Researcher: The target is a DUF2795 domain-containing protein from Streptosporangiales, and the binder is an antibody Fv.

Target sequence: MAQASFIEVQKFLSGVDYPASKEQLVQHAKSKGADKQAMEALEALPDQEYDGPNKVSQAVAKSS

Starting Fv: VH: QVQLVQSGAEVKKPGSSVKVSCKASGGIDDDVNYSWVRQAPGQGLEYLGWIQPLYGEAKYNEKFKGRVTITADKSTSTAYMELSSLRSEDTAVYYCARGGDTPEGGGNFHYWGQGTMVTVSS VL: DVVMTQSPLSLPVTLGQPASISCRSSQSYVYSDGNTYLYWFQQRPGQSPRRLIYKVSNLDSGVPDRFSGSGSGTDFTLKISRVEAEDVGVYYCMQKIQGLRTFGQGTKLEIK

Computed backbone of the complex, before any changes:
């Protein structure tokens, strides 16, 4: 059985215009109806820009 | 080493459409945007839009008012741009470009295809 | 509407001399991370554009260090400390503001 990602944020990042800042990711996920857990994960990211959704997920994993 | 190889030159009549392909060496990278930019003869660069391949949804420069469609096909490692209702002022070289590969983030238009000349004439 | 205005549009330079290209944006936008998404591209004759500089002042790998970028707000500059023959071409600035990517008109650098 593959280990499930604790927090999957990528499903709320459809339509993000990369490269994107943390602020853009948070606002976009909120507009997509991201749950509290996903929002907390995104708000905990380093305040930098990200080139793609996998980079975001990797940063979320490191912050947890 | 990223290489973007575009389809060959096209001659089109006004009112028709054109679809330009952009094949990515090593395949479509889900973690970058693929973008399209054009350059009319003797003119500057003009942005058309982008696709994020993980999601398959694209966004467009509103200047084109729904005439542009951008897609990606991972099975053929190819991105596409289709421009419809062609006008003579659409005569240009069309470039694909991709982002990413920037350690600090902020990758925009890092890799470019060789360009595809599209000529619209009656 | 974002407008990017370059000056000069034509820049004849003697080999070995410095060159300076100005780019002015009609809007100022600094993202919450403190970055301005301002880029410089070089297009040599008959070639595709090549990115030189990202986020105002960061030099891309493989770009000679005689190139530098600076600026803030609405005013940005690309400098070449000593122009070489291979630097001939058209230089474009571009800024990303929200979902827009707007290029300047280009500056044609020529050796006189």
């Amino acid at each position: 059985m593959a280990q499930a990602s604790f927090i999957e944020v990528q499903k709320f990042l459809s339509g993000v215009d990369y490269p994107a800042s943390k602020e853009q990711l948070v606002q976009h996920a909120k507009s997509k109806g991201a749950d509290k857990q996903a929002m907390e994960a995104l708000e905990a990211l380093p305040d930098q820009e990200y080139d793609g959704p996998n980079k975001v997920s990797q940063a979320v994993a490191k912050s947890s | 080493q990223v290489q973007l190889v575009q389809s060959g030159a096209e001659v089109k009549k006004p009112g028709s459409s054109v679809k330009v392909s952009c094949k990515a060496s090593g395949g479509i990278d889900d973690d970058v945007n693929y973008s399209w930019v054009r350059q009319a003869p003797g003119q500057g660069l003009e942005y058309l839009g982008w696709i994020q391949p993980l999601y398959g949804e694209a966004k467009y420069n509103e200047k084109f008012k729904g005439r542009v469609t951008i897609t990606a096909d991972k099975s053929t490692s190819t991105a596409y741009m289709e421009l419809s209702s062609l006008r003579s002022e659409d005569t240009a070289v069309y470039y694909c470009a991709r982002g990413g590969d920037t350690p600090e983030g902020g990758g925009n238009f890092h890799y470019w295809g060789q360009g595809t000349m599209v000529t619209v004439s009656s | 509407d974002v407008v990017m205005t370059q000056s000069p549009l034509s820049l004849p330079v003697t080999l070995g001399q410095p060159a300076s290209i100005s780019c002015r944006s009609s809007q100022s936008y600094v993202y919450s991370d403190g970055n301005t998404y301002l880029y410089w591209f070089q297009q040599r004759p008959g070639q595709s554009p090549r990115r030189l500089i990202y986020k105002v002042s960061n030099l891309d790998s493989g770009v000679p260090d005689r190139f530098s970028g600076s600026g803030s707000g609405t005013d940005f500059t690309l400098k070449i400390s000593r122009v070489e023959a291979e630097d001939v071409g058209v230089y474009y600035c571009m800024q990303k503001i929200q979902g827009l990517r707007t290029f300047g008109q280009g500056t044609k650098l020529e050796i006189k």

Where does the antibody sit?

Modeller: Mainly over the target's loop from L13 to S21 and its stretch from E49 to K55, with helical Q10, E23, Q24 and Q27 also in the site. Numbering is sequential along each chain. All structures and outcomes here are computed predictions, untested by experiment.

Researcher: The starting Fv is our first incumbent, the design to beat. Light Y37, in CDR-L1, rests against target E49. What does Y37K do to the interaction?

Modeller: Nothing notable; the predicted interaction holds, and the incumbent stays. The lysine trades the E49 contact for a hydrogen bond to the backbone of target P19. Gains and losses elsewhere may also cancel out.

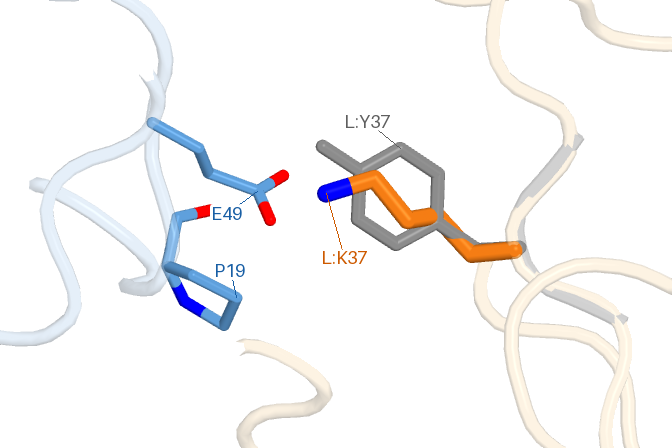
Light Y37K with the old binder laid onto the new pose, showing the old side chain in gray, the new in orange, and target P19 and E49 in blue. Only one of the repeated predictions is pictured each time, with dashes for its possible hydrogen bonds; the description keeps to bonds found in a majority of the models.

Researcher: Heavy T102, in CDR-H3, only grazes target D51. Is T102S favourable for binding?

Modeller: It is predicted to be neutral, so threonine stays. Serine is just as marginal against D51, which suggests that the missing methyl group contributes little.

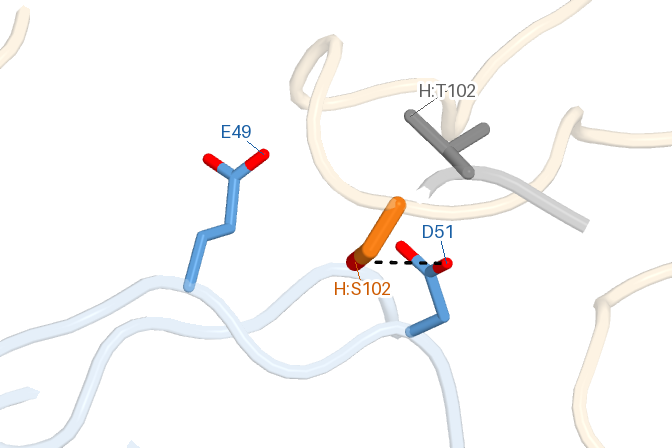
Heavy T102S beside target E49 and D51.

Researcher: Heavy L54, in CDR-H2, lies against target P53. What happens to binding in the L54F variant?

Modeller: It is predicted to go up, and this variant becomes the incumbent. Phenylalanine keeps P53 and also reaches target Q10, while heavy Y55 gains a hydrogen bond to Q10, among other shifts. The broader ring probably covers this helical patch more fully, and aromatic faces generally pair well with proline.

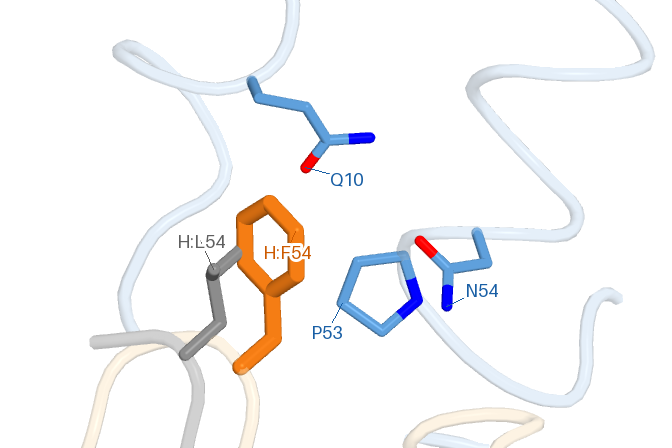
Heavy L54F with target Q10, P53 and N54.

Researcher: Light R101, in CDR-L3, forms a salt bridge with target D17. Does R101W weaken binding or strengthen it?

Modeller: It weakens predicted binding, so arginine stays. Tryptophan finds no lasting contact with the target. Light K96 picks up a salt bridge to D17 but loses its bond to the backbone of target P19. A bulky, neutral ring seems a poor substitute for a positive charge beside this aspartate.

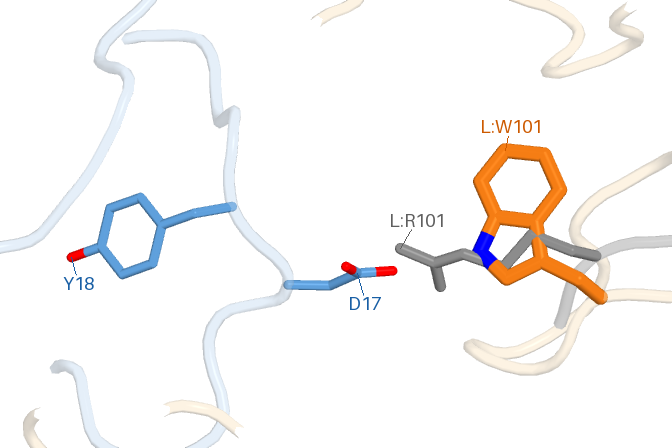
Light R101W near target D17 and Y18.

Researcher: Light K96, also in CDR-L3, hydrogen-bonds to the target backbone at D17 and P19. What is the expected outcome of K96E?

Modeller: Greatly diminished binding is expected, and the mutation is dropped. The variant cannot be placed on the target with confidence, so its contacts are unknown. Glutamate cannot donate hydrogen bonds to backbone carbonyls as lysine does, and it probably repels D17 too.

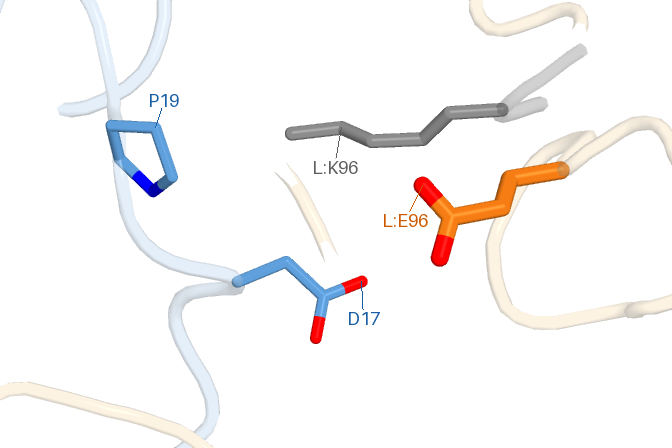
Light K96E with target D17 and P19.

Researcher: Light K96R replaces the same lysine, with its two backbone partners, by arginine. Can this variant out-bind the incumbent?

Modeller: Yes, it is predicted to, and K96R is carried forward with heavy L54F. Arginine preserves both backbone bonds, lies against target D17 and forms a salt bridge with it. CDR-L1 also gains hydrogen bonds to target E23, Q24 and Q27. The broad guanidinium group likely serves backbone and carboxylate at once.

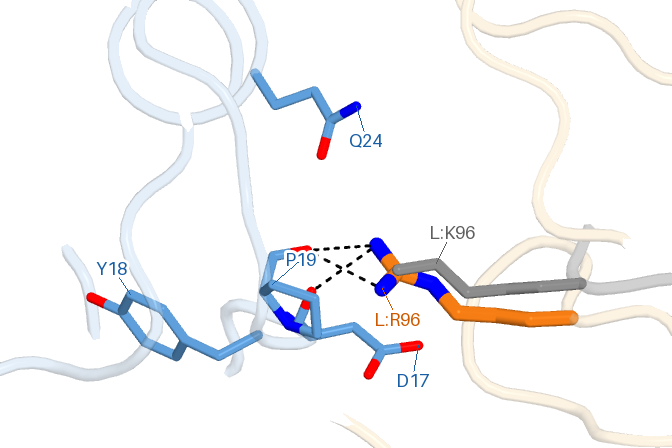
Light K96R among target D17, Y18, P19 and Q24.

Researcher: Heavy G100, in CDR-H3, makes only glancing contact with target D51. What does G100K do to the interaction?

Modeller: It loosens the predicted interaction sharply, so glycine stays. No reliable pose emerges to explain why. Although lysine might seem to suit a nearby aspartate, there may be no room for it, or the loop may need a backbone shape that glycine allows.

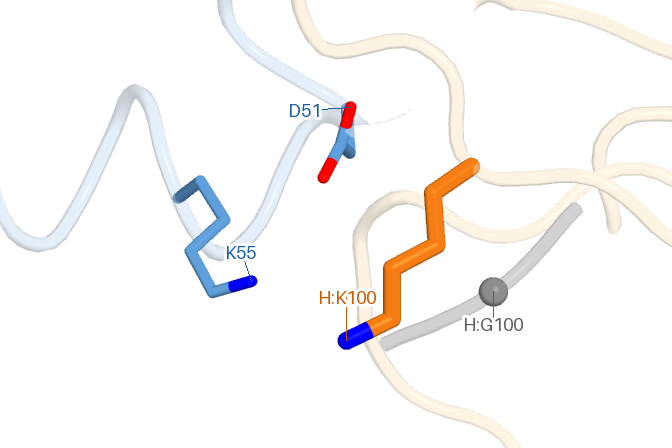
Heavy G100K laid onto the earlier design's pose, with target D51 and K55.

Researcher: Light D33, in CDR-L1, hydrogen-bonds to target S21 and Q24 and leans on E23 and Q24. Is D33N a favourable mutation?

Modeller: It is computed to be neither favourable nor harmful, and the incumbent stands. Asparagine touches target S21 and hydrogen-bonds to E49, while neighbouring light residues lose bonds to target Q24 and Q27. The loop appears to exchange one polar network for a comparable one.

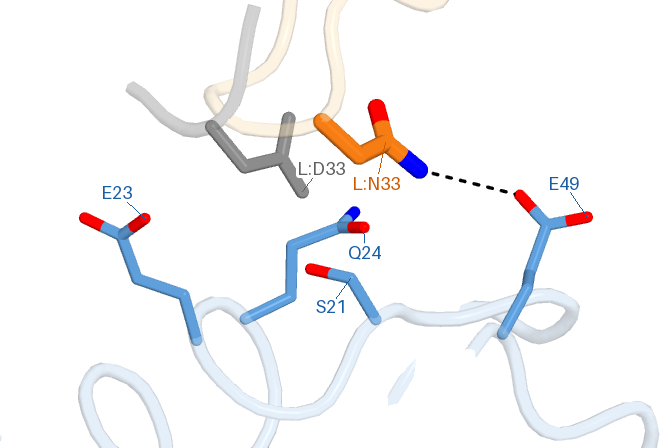
Light D33N with target S21, E23, Q24 and E49.

Researcher: Heavy Y55, in CDR-H2, hydrogen-bonds to target Q10 and the backbone of Q10 and L13, and nestles against L13, S14 and P53. What happens to binding with Y55R?

Modeller: Predicted binding stays put, so tyrosine is retained. Arginine gives up target L13 but still bonds to Q10 and touches S14 and P53. Its long stem and polar tip apparently reproduce much of what tyrosine offers.

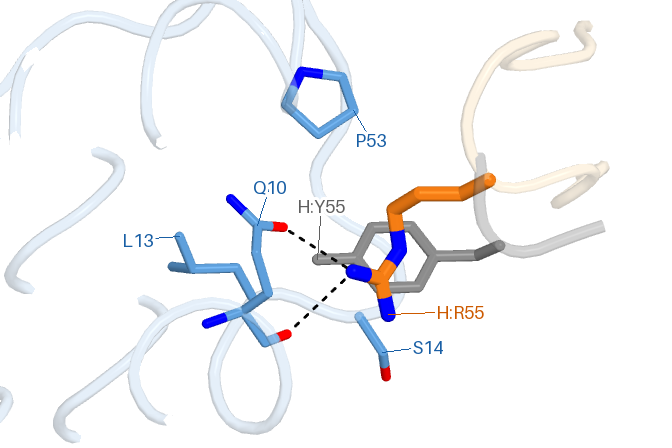
Heavy Y55R among target Q10, L13, S14 and P53.

Researcher: Heavy W50, in CDR-H2, sits against target D17. Does W50S weaken binding or strengthen it?

Modeller: It weakens modelled binding and is not kept. Serine makes no consistent target contact, probably because it is too short to span the space the indole fills. A new hydrogen bond from heavy K59 to the backbone of target G15 does not appear to compensate.

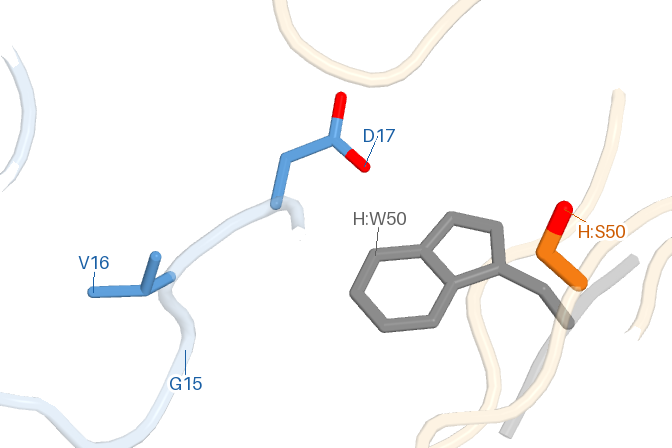
Heavy W50S beside target G15, V16 and D17.

Researcher: Heavy W50G removes that side chain from beside target D17 altogether. What outcome is expected?

Modeller: Diminished binding is expected, so tryptophan stays. Glycine also fails to hold the target, and heavy K59 again reaches target G15. Together, the two trials suggest that the large ring supplies surface that small residues cannot.

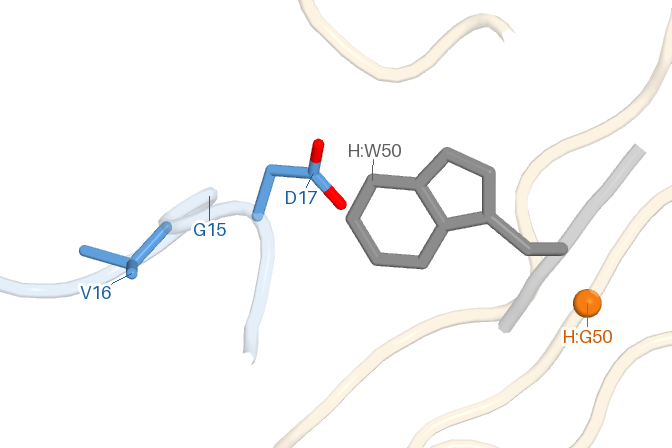
Heavy W50G beside target G15, V16 and D17.

Researcher: Light K55, in CDR-L2, makes a salt bridge with target E49. Can the K55R variant out-bind the incumbent?

Modeller: No, it is predicted to fall short, and lysine remains. Arginine keeps the salt bridge, but light S32 loses its hydrogen bonds to target E23 and Q27. The larger group may nudge the light chain's fit, though the local contact alone does not explain the result.

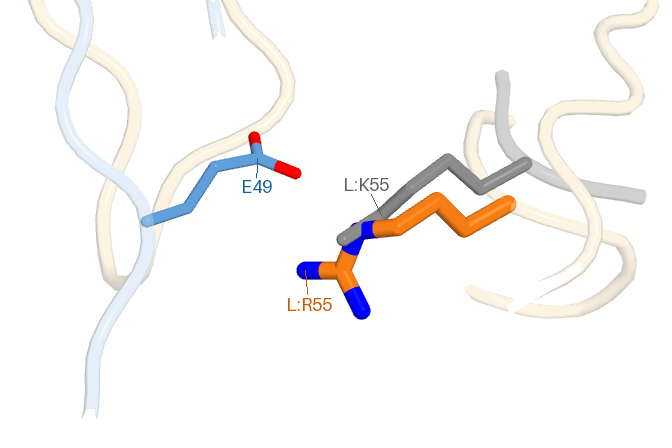
Light K55R with target E49.

Researcher: Heavy N33, in CDR-H1, hydrogen-bonds to the backbone of target Y18. What does N33L do to the interaction?

Modeller: The modelled interaction holds about level, leaving the incumbent in place. Leucine loses the bond and merely brushes target D17 and Y18. That bond may be worth little overall, since asparagine must shed water to form it.

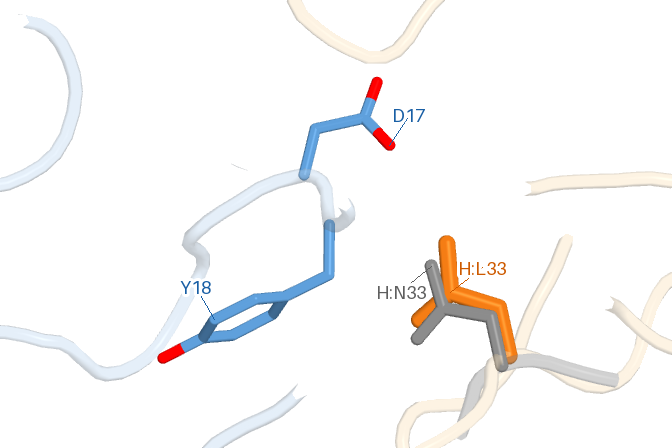
Heavy N33L near target D17 and Y18.

Researcher: Back to light D33, which bonds to target S21 and Q24 and touches E23. Is D33L favourable?

Modeller: It is neutral in the predictions, so aspartate stays. Leucine settles against target S21, Q48 and E49, and nearby hydrogen bonds rearrange. With acidic, amide and hydrophobic side chains faring alike, this position seems tolerant.

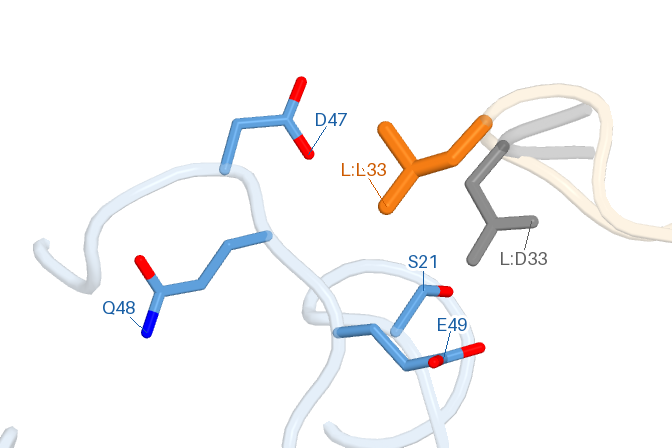
Light D33L with the old binder laid onto the new pose, showing target S21, D47, Q48 and E49.

Researcher: Heavy V32, in CDR-H1, scarcely reaches target D51. What happens to binding with V32F?

Modeller: Predicted binding goes up, and V32F joins the incumbent's mutations. Phenylalanine still only skims D51, but neighbouring heavy N33 gains a hydrogen bond to target D17. The ring may help position the loop; its own target contacts do not account for the gain.

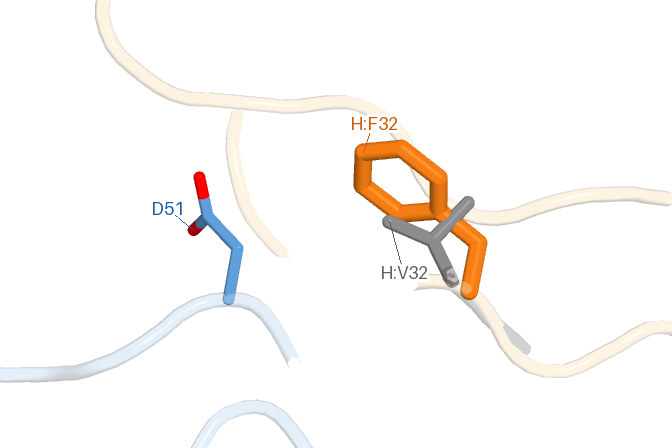
Heavy V32F near target D51.

Researcher: Heavy D30, also in CDR-H1, lies at the fringe of target P53 and N54. Does D30L weaken binding or strengthen it?

Modeller: It is predicted to weaken it, so aspartate is kept. Leucine is equally peripheral, and heavy F32 even gains closer contact with target D51, so the contacts leave the loss unexplained. A polar residue may simply suit this loop better.

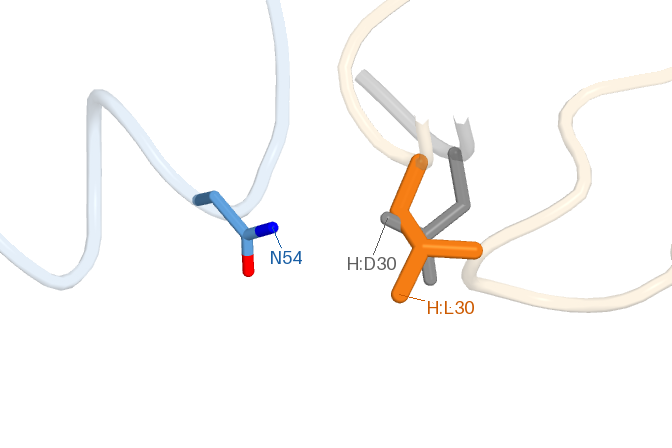
Heavy D30L near target N54.

Researcher: Heavy Y55 now hydrogen-bonds to target Q10, Y18 and the L13 backbone, and rests against L13, S14 and P53. What is the expected outcome of Y55T?

Modeller: Much weaker binding is expected, and tyrosine stays. Threonine has no stable hold on the target, and heavy F54 loses its contact with target Q10. Since arginine is tolerated here, reach combined with hydrogen bonding probably matters more than aromaticity.

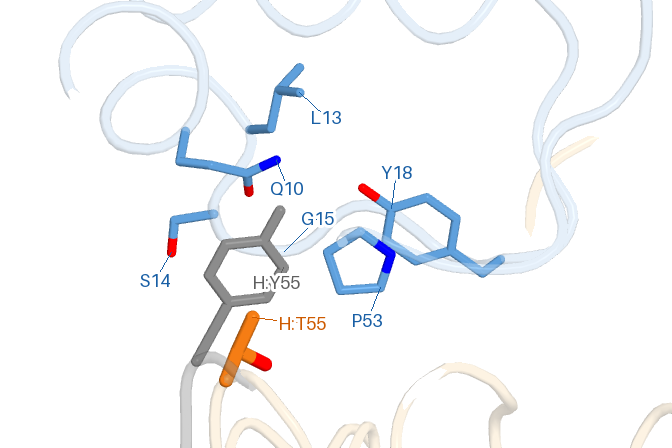
Heavy Y55T among target Q10, L13, S14, G15, Y18 and P53.

Researcher: Which design is best overall?

Modeller: The one carrying heavy V32F, heavy L54F and light K96R. It is predicted to bind far better than the starting Fv, with moderate confidence in the modelled interface.

Final Fv: VH: QVQLVQSGAEVKKPGSSVKVSCKASGGIDDDFNYSWVRQAPGQGLEYLGWIQPFYGEAKYNEKFKGRVTITADKSTSTAYMELSSLRSEDTAVYYCARGGDTPEGGGNFHYWGQGTMVTVSS VL: DVVMTQSPLSLPVTLGQPASISCRSSQSYVYSDGNTYLYWFQQRPGQSPRRLIYKVSNLDSGVPDRFSGSGSGTDFTLKISRVEAEDVGVYYCMQRIQGLRTFGQGTKLEIK

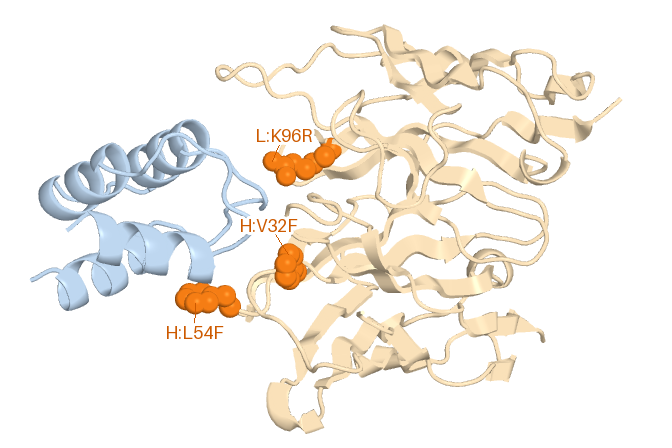
The whole final complex, with the target in pale blue, the binder in pale orange and the side chains that differ from the start as orange spheres.

Researcher: What does this target want from a binder?

Modeller: The predictions favour positive hydrogen-bond donors around target D17 and the nearby backbone, with arginine at light 96 and 101, and the broad tryptophan at heavy 50 alongside. Around target Q10 and P53, they favour phenylalanine at heavy 54 and a long, polar-tipped side chain at heavy 55, either tyrosine or arginine. Opposite target E49, light 55 does better with lysine than arginine, so matching charge is not the whole story.

Residues with little direct contact also count: the predictions prefer phenylalanine at heavy 32, aspartate at heavy 30 and glycine at heavy 100 to the alternatives tried. Light 33 and 37 and heavy 33 and 102 tolerate the mutations examined.

They argue most strongly against an acid at light 96, lysine at heavy 100 and a short side chain such as threonine at heavy 55. They also disfavour shrinking heavy W50 or replacing the charge of light R101 with a neutral ring.